# Fitting a helical minibinder to Peptidase C26

How can a small helical protein grip a surface of strands and loops, where hydrophobic side chains lie among acidic groups and exposed backbone? It has to cover the greasy parts without stranding polar atoms away from water. That is the problem this site on Peptidase C26 poses for a 67-residue minibinder. Every structure and outcome here is a computed prediction, with no measured affinity behind it.

Target sequence: MRIPPLNPPARPRIGIPVRLSSSRDPDPRVGEANELFEYIVELVRDGGGEPVLLTTHSDGGRLAETLKGLDGVVLPGGGDLDPRHYGEEQTAECYDVNPAQDELDLAVARGSLDEGLPLLGICRGHQVLNVLYGGTLVQDMAAGPLTHHEPAAGGAAADGAEGTAPGPWAWHDVDILPGSKVGRLYSRDGGADGLTVKIASGHHQAVARVADGLIVTAVAGDGTVEALEDPARWVASVQWHPEVLELPAEDRVAPFRAFVDVCRNRPLPGRAAAPGD

Starting binder: MSKRLFKKLIKLIIKLSGLDSLSEEEKELVKRYFKFYAKLMRKLGIPPDSPQAISDFVRYFVGVLRQ

Folding the sequences together gives this model.
């Protein structure tokens, strides 16, 4: 008779900053981001982690203690960063610019770096990480040969979408560096010969200048930066949406399960201080 | 990229990695990974032989070897 394990595998505690913007916002992208946030929370759970929702700490300043109790962090998608974080004035194309959301996301990201936590940025989270490290964003992408989002709500499915019912997503390939952190989320061997993955895209901003402490690990066909990583610690980000319901359930869960495994096996504290200011 | 330039860049990358010796398997890995990286850099409009691109590749590749 085989004795079951006395100590089942830990459920890593994964911090996720909450959405502060209301789903009643007239811009439908805000409500969509709030739905995607809920999908990320459930995918962390389904991947074997314990989601820990991080709120503002203006009332107690307890964020640092909360982060010490975590095993990793996921930064979800959302609206646009205030361009003043990267030295620019806001243009009319920015949406859902929320100073409280920026403060929360940047504080969580900075604190995670200080604690040496694995950190995964998704969509807005990818942009937050680049800006935190000292990079910049394109405030509104120019029209080009590759579509990075489908037209807004008036864009009903033009092609009689059988299984691809109208969604806000543009679908395109990204090329992922072999052995990269993101490559290992999508393949057990890290894509030893490199990976090309078809992804769901829904963003009007993009990385402009990559921060010095980050390297590009995925690119779209039009040269858009689609993934970044810090080579010195487990920090990675993707511009696309791995969490969308239009993907098969196993394809949605697998990258989050892989990230949870990173968090379960993380090195202990003693890592270098966070880059830049 | 010409074969001559590619070989020169591989020698430079190995030197900059700070590794006294790489196995033949590791040298082959450098070549495969740099070919893919160079394609990505060209998509970004960045010359793969620029000092910044080489520095970034070295850091990335050393990270791969340490995992």
């Amino acid at each position: 008779m085989r004795i079951p394990p006395l100590n089942p595998p830990a459920r890593p505690r994964i911090g996720i900053p909450v959405r502060l913007s209301s789903s009643r916002d007239p811009d439908p992208r805000v409500g969509e981001a709030n739905e995607l946030f809920e999908y990320i929370v459930e995918l962390v759970r389904d991947g074997g982690g314990e989601p820990v929702l991080l709120t503002t700490h203006s009332d107690g300043g307890r964020l640092a203690e909360t982060l010490k109790g975590l095993d990793g962090v996921v930064l979800p998608g959302g609206g646009d960063l205030d361009p003043r974080h990267y030295g620019e004035e806001q243009t009319a194309e920015c949406y859902d610019v929320n100073p409280a959301q920026d403060e929360l996301d940047l504080a969580v990201a900075r604190g995670s770096l200080d604690e040496g936590l694995p950190l995964l940025g998704i969509c807005r989270g990818h942009q937050v990480l680049n800006v935190l490290y000292g990079g910049t964003l394109v405030q509104d992408m120019a029209a080009g040969p590759l579509t990075h989002h489908e037209p807004a709500a008036g864009g009903a499915a033009a092609d009689g979408a059988e299984g691809t019912a109208p969604g806000p997503w543009a679908w395109h390939d990204v090329d992922i560096l072999p052995g990269s952190k993101v490559g290992r989320l999508y393949s057990r061997d890290g894509g030893a010969d490199g990976l090309t993955v078809k992804i769901a895209s829904g963003h009007h901003q993009a990385v402009a200048r990559v921060a010095d402490g980050l390297i590009v690990t995925a690119v779209a066909g039009d040269g858009t930066v689609e993934a970044l990583e810090d080579p010195a610690r487990w920090v990675a980000s993707v511009q696309w949406h791995p969490e969308v319901l239009e993907l098969p359930a196993e394809d949605r869960v697998a990258p989050f399960r892989a990230f949870v495994d990173v968090c379960r096996n993380r090195p202990l504290p003693g890592r270098a201080a966070a880059p830049g200011d | 990229m010409s074969k001559r330039l590619f070989k020169k860049l591989i020698k430079l990358i190995i030197k900059l990695s700070g590794l006294d010796s790489l196995s033949e398997e590791e040298k082959e890995l450098v070549k495969r990974y740099f070919k893919f990286y160079a394609k990505l850099m060209r998509k970004l409009g960045i010359p793969p032989d620029s000092p910044q691109a080489i520095s970034d590749f070295v850091r990335y590749f050393v990270g791969v070897l340490r995992q």

Each variant is built on, and compared with, the working design, the best one so far. Residues numbered up to 67 belong to the binder, and all higher numbers to the target.

## Helix 3 and the binder's tail

Problem: Binder Asp56 rests against target Ile215. What happens when D56N removes its charge?

Solution: Predicted binding is unchanged, and the edit is not kept. Asn56 makes the same contact, so the charge appears dispensable.

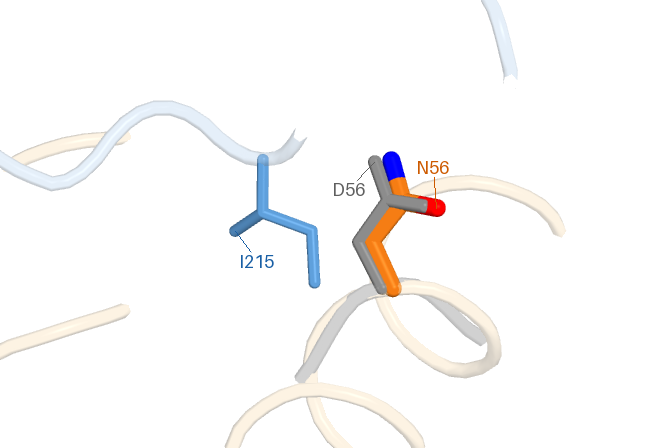
D56N beside target Ile215, with the old side chain gray, the new one orange and target residues blue. Each close-up shows one of several predicted models, with close polar atoms joined by dashes; the discussion ignores those that don't recur across predictions.

Problem: Gln52, in helix 3, has no steady contact with the target. Can Q52K matter?

Solution: The edit is predicted to be beneficial and enters the working design. Lys52 only grazes target Asp212. Attraction between opposite charges may help, though so light a contact is a thin explanation.

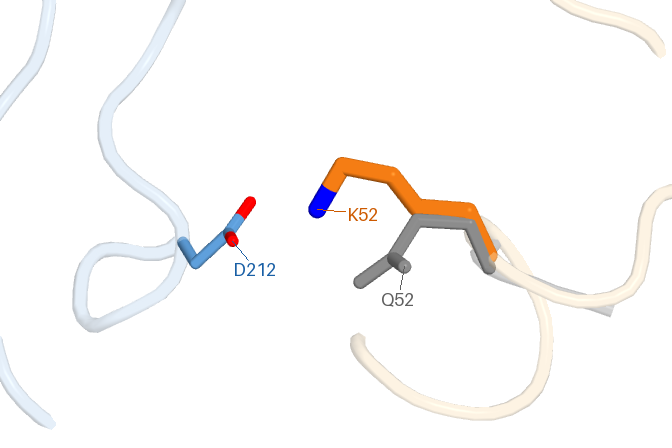
Q52K near target Asp212.

Problem: Gln67, the binder's tail residue, hydrogen-bonds to target Arg184 and the Gly179 backbone. What does Q67E do?

Solution: It is predicted to be neutral, so Gln67 stays. Glu67 forms a salt bridge with Arg184 but gives up the backbone bond, plausibly an even trade.

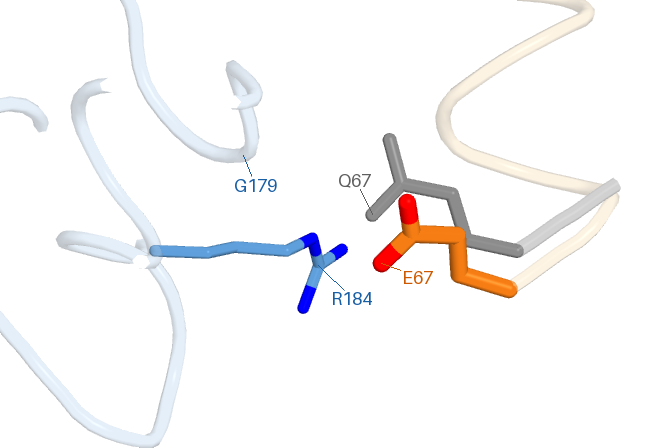
Q67E with target Gly179 and Arg184.

## Across helices 2 and 3

Problem: Binder Arg32 forms a salt bridge with target Asp193. Arg59 hydrogen-bonds to the Asp212 backbone and touches Pro231, while Tyr60 covers Leu177 and Ile215 and bonds to the Pro178 backbone. What follows from R32W, R59M and Y60G together?

Solution: The modelled interaction gets much weaker, and the variant is dropped. The binder can no longer be placed reliably on the target. Losing a ring and both charges could explain this, but the blame cannot be divided.

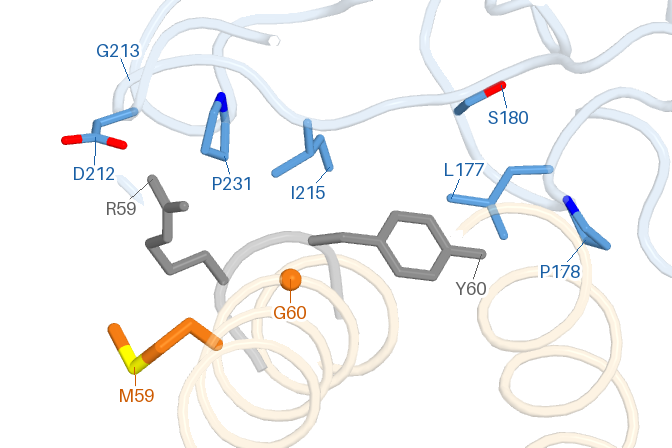
Y60G and R59M, with target residues including Leu177, Asp212, Ile215 and Pro231.

Problem: Binder Phe36 lies across target Ile176, Leu177, Pro178 and Gly194, Val64 touches Gly179, and Arg59 reaches Asp212 and Pro231. How do F36E, R59H and V64S fare?

Solution: Predicted binding is essentially unchanged, and none is kept. Glu36 retains only Pro178, His59 only Pro231, and Ser64 brushes Gly179 and Arg184. Binder Tyr33 and Leu40 gain contacts, which may compensate.

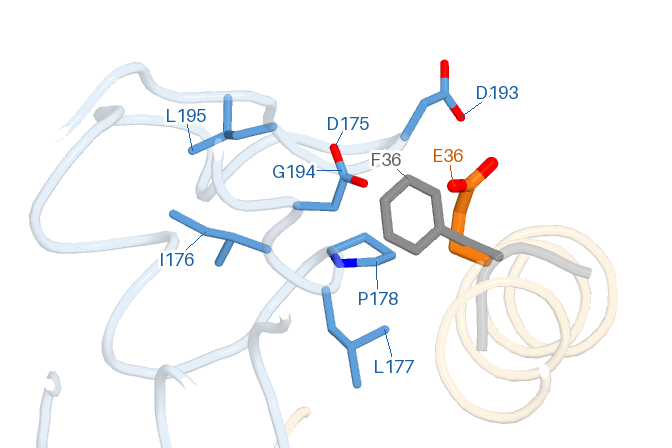
F36E beside the target's Asp175 to Pro178 and Asp193 to Leu195 stretches.

Problem: Asp56 has hydrophobic Ile215 as its target neighbor. What is the effect of D56I?

Solution: It is predicted to be deleterious and is discarded. Ile56 still touches Ile215, but binder Phe36 slips off Ile176 and Leu177, and Arg59 leaves Pro231. Since asparagine is tolerated, the branched, nonpolar side chain may be shifting how the binder sits.

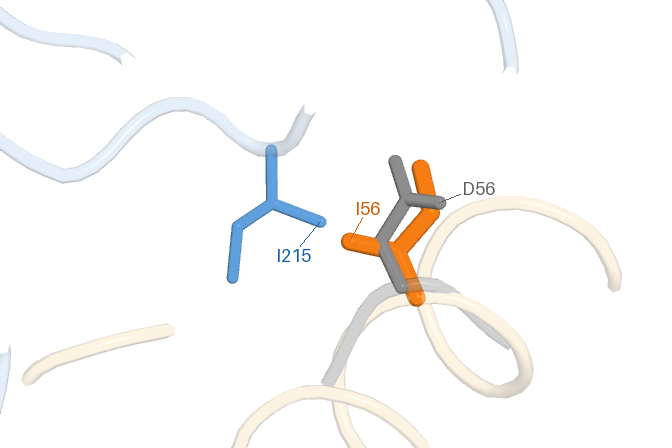
D56I beside target Ile215.

Problem: Binder Lys43 pairs with target Asp175 and touches Val219, Leu44 meets Val216 and Val219, and Tyr60 sits over Leu177 and Ile215. What about K43R, L44I and Y60H?

Solution: The set is predicted to be neutral, leaving the working design as it is. Arg43 keeps the salt bridge and adds a bond to the Val219 backbone, Ile44 also reaches Gly223, and His60 preserves the tyrosine's contacts while adding Gly179 and Ser180. Binder Gln67 loses its bond to Gly179, so gains and losses may cancel.

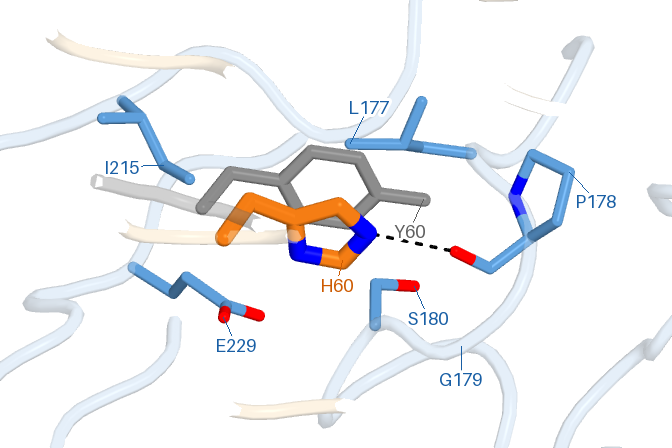
Y60H among target Leu177 to Ser180, Ile215 and Glu229.

## Around target Leu177

Problem: Besides covering Leu177 and Ile215, Tyr60 hydrogen-bonds to the target's Pro178 backbone. How does Y60N, another side chain able to form hydrogen bonds, compare?

Solution: Predicted binding is sharply reduced, so Tyr60 remains. No dependable bound arrangement emerges. Asparagine is probably too small and polar to cover a surface that the flat rings of tyrosine and histidine can span.

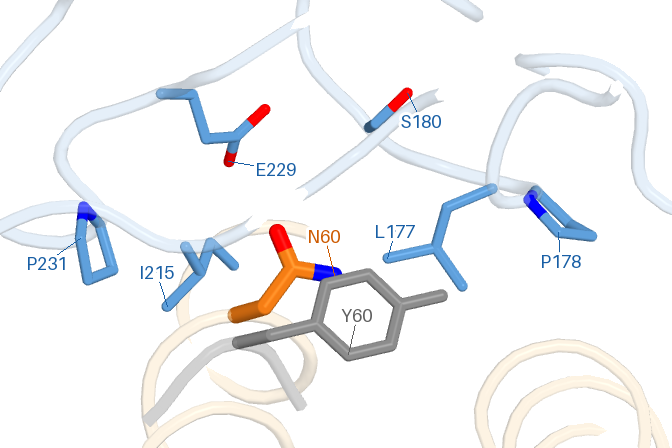
Y60N with target residues including Leu177, Pro178 and Ile215.

Problem: Binder Leu40 nestles against target Leu177 and Val219, not far from Asp175. What does L40K bring?

Solution: The edit is predicted to be strongly deleterious and is set aside. Lys40 touches more of the target and bonds to the Asp175 backbone, yet binder Lys43 loses its salt bridge and Phe36 leaves Ile176 and Leu177. Burying a charge among hydrophobic groups is a likely cost.

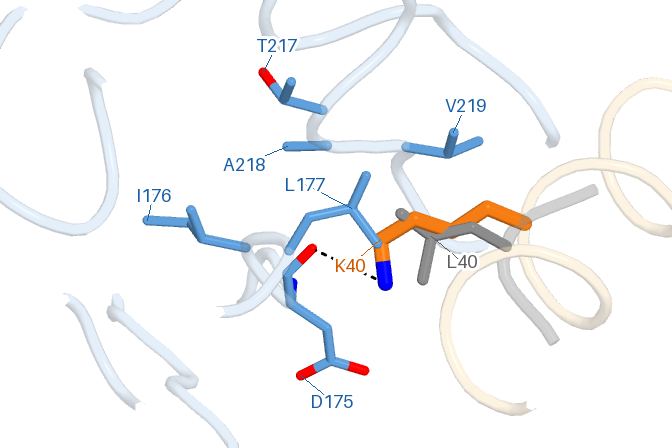
L40K among target Asp175 to Leu177 and Thr217 to Val219.

Problem: Binder Lys43 holds target Asp175, Leu44 leans on Val216 and Val219, and Arg59 bonds to the Asp212 backbone. Where do K43L, L44H and R59N lead?

Solution: They lead to a far weaker modelled interaction and are not kept. Leu43 cannot form the salt bridge, His44 leaves its valines for Val225 and the Gly223 backbone, and Asn59 retains only Pro231. His59 loses the same backbone bond in a neutral variant, which casts suspicion on positions 43 and 44 without isolating either.

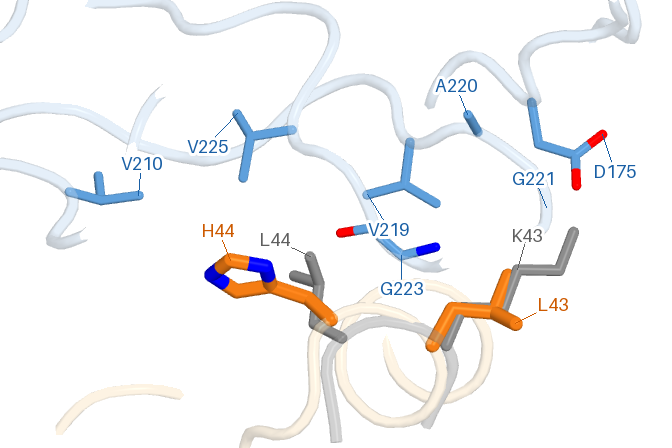
L44H and K43L, with target residues including Asp175, Val219, Gly223 and Val225.

Problem: Tyr60 offers the target a ring against Leu177 and Ile215, and a hydrogen bond to Pro178. What happens when Y60F removes its hydroxyl?

Solution: Predicted binding is improved, and Phe60 joins the working design. The ring keeps Leu177 and Ile215 and now meets Gly179, Ser180 and Glu229. The Pro178 bond disappears, as do the hydrogen bonds of binder Gln67, suggesting that the ring's fit matters more than these polar links.

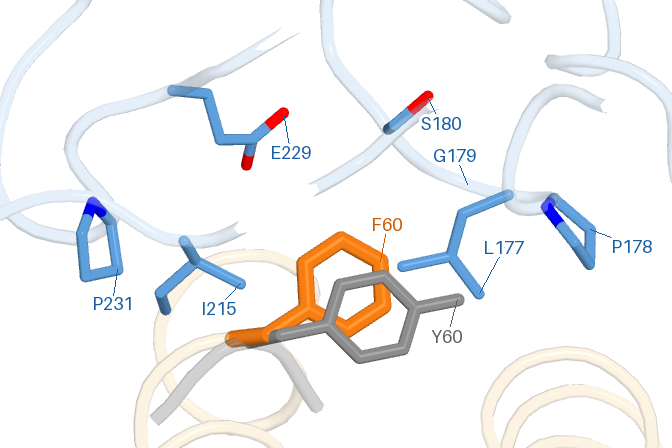
Y60F among target Leu177 to Ser180, Ile215, Glu229 and Pro231.

Problem: Binder Arg32 now engages target Asp193 and the Ala192 backbone, Leu40 touches Asp175, Leu177 and Val219, and Arg66 has no lasting partner. What do R32H, L40Y and R66Y do?

Solution: Predicted binding falls steeply, and the variant is dropped. His32 loses the salt bridge, and Tyr66 finds no partner. Tyr40 bonds to the backbone from Asp175 to Leu177, while binder Phe36 loses that stretch. The resemblance to L40K suggests crowding at position 40, although the other edits may contribute.

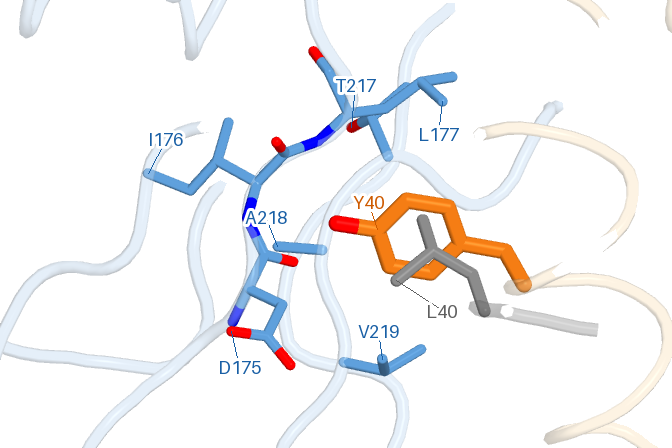
L40Y among target Asp175 to Leu177 and Thr217 to Val219.

## Helix 2 beside target Val219

Problem: Binder Lys3 and Arg66 make no steady target contact, whereas Lys43 meets Asp175 and Val219. How do K3D, K43R and R66N fare?

Solution: The modelled interaction gets stronger, and all three are carried forward. Arg43 keeps the salt bridge, bonds to the Val219 backbone and reaches Gly221 and Gly223. Binder Gln67 regains its bond to Arg184, while Asp3 and Asn66 stay clear of the target. Arginine's broad guanidinium group is a plausible contributor, but K43R is not tested alone and also appears in a neutral variant.

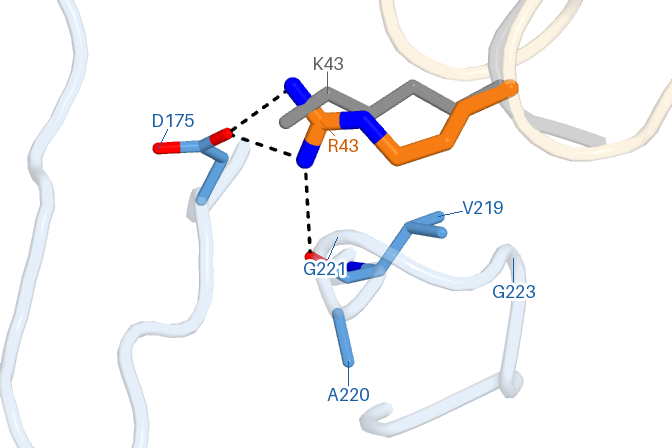
K43R with target Asp175, Val219 to Gly221, and Gly223.

Problem: Leu44 now touches target Val216, Val219 and Gly223. What does L44I do on its own?

Solution: It is predicted to be neutral, and leucine stays. Ile44 lets go of Val216, but binder Met41 picks it up, so the patch seems adequately covered either way.

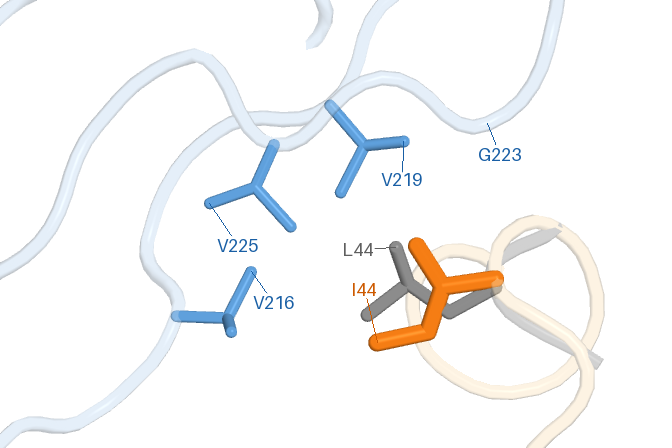
L44I with target Val216, Val219, Gly223 and Val225.

## The whole interface

The best design carries K3D, K43R, Q52K, Y60F and R66N. Its predicted binding is greatly improved over the start, and its interface is modelled with confidence.

Final binder: MSDRLFKKLIKLIIKLSGLDSLSEEEKELVKRYFKFYAKLMRRLGIPPDSPKAISDFVRFFVGVLNQ

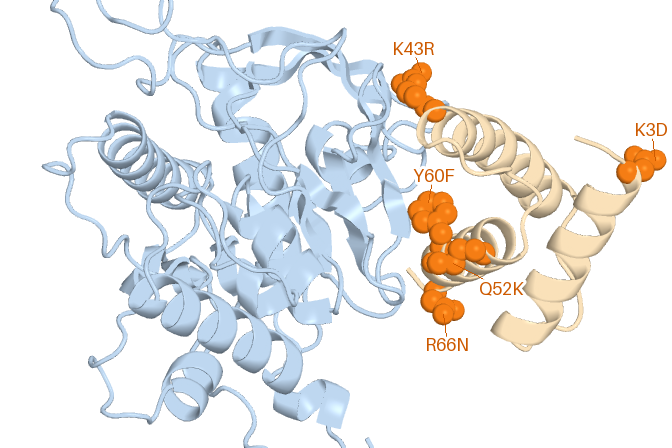
The final complex, with the target pale blue, the binder pale orange and side chains that differ from the start as orange spheres.

What does this target want? The predictions favor a flat ring at binder position 60, preferably phenylalanine, over target Leu177 and Ile215. They favor leucine at 40 and leucine or isoleucine at 44, against the hydrophobic surface around Val219. Phe36 adds coverage, though a variant lacking it holds level.

Around this core, the favored design sets positive charges near the target's aspartates: Arg43 and Lys39 at Asp175, Arg32 at Asp193, and Lys52 toward Asp212. A small polar residue suits position 56, and either glutamine or glutamate serves at 67.

The predictions argue against a small side chain at 60, lysine at 40 and isoleucine at 56. Less certainly, they disfavor a bulky ring at 40 and losing the charge at 32 or 43. Extra contacts are a poor guide when they come at the expense of their neighbors'.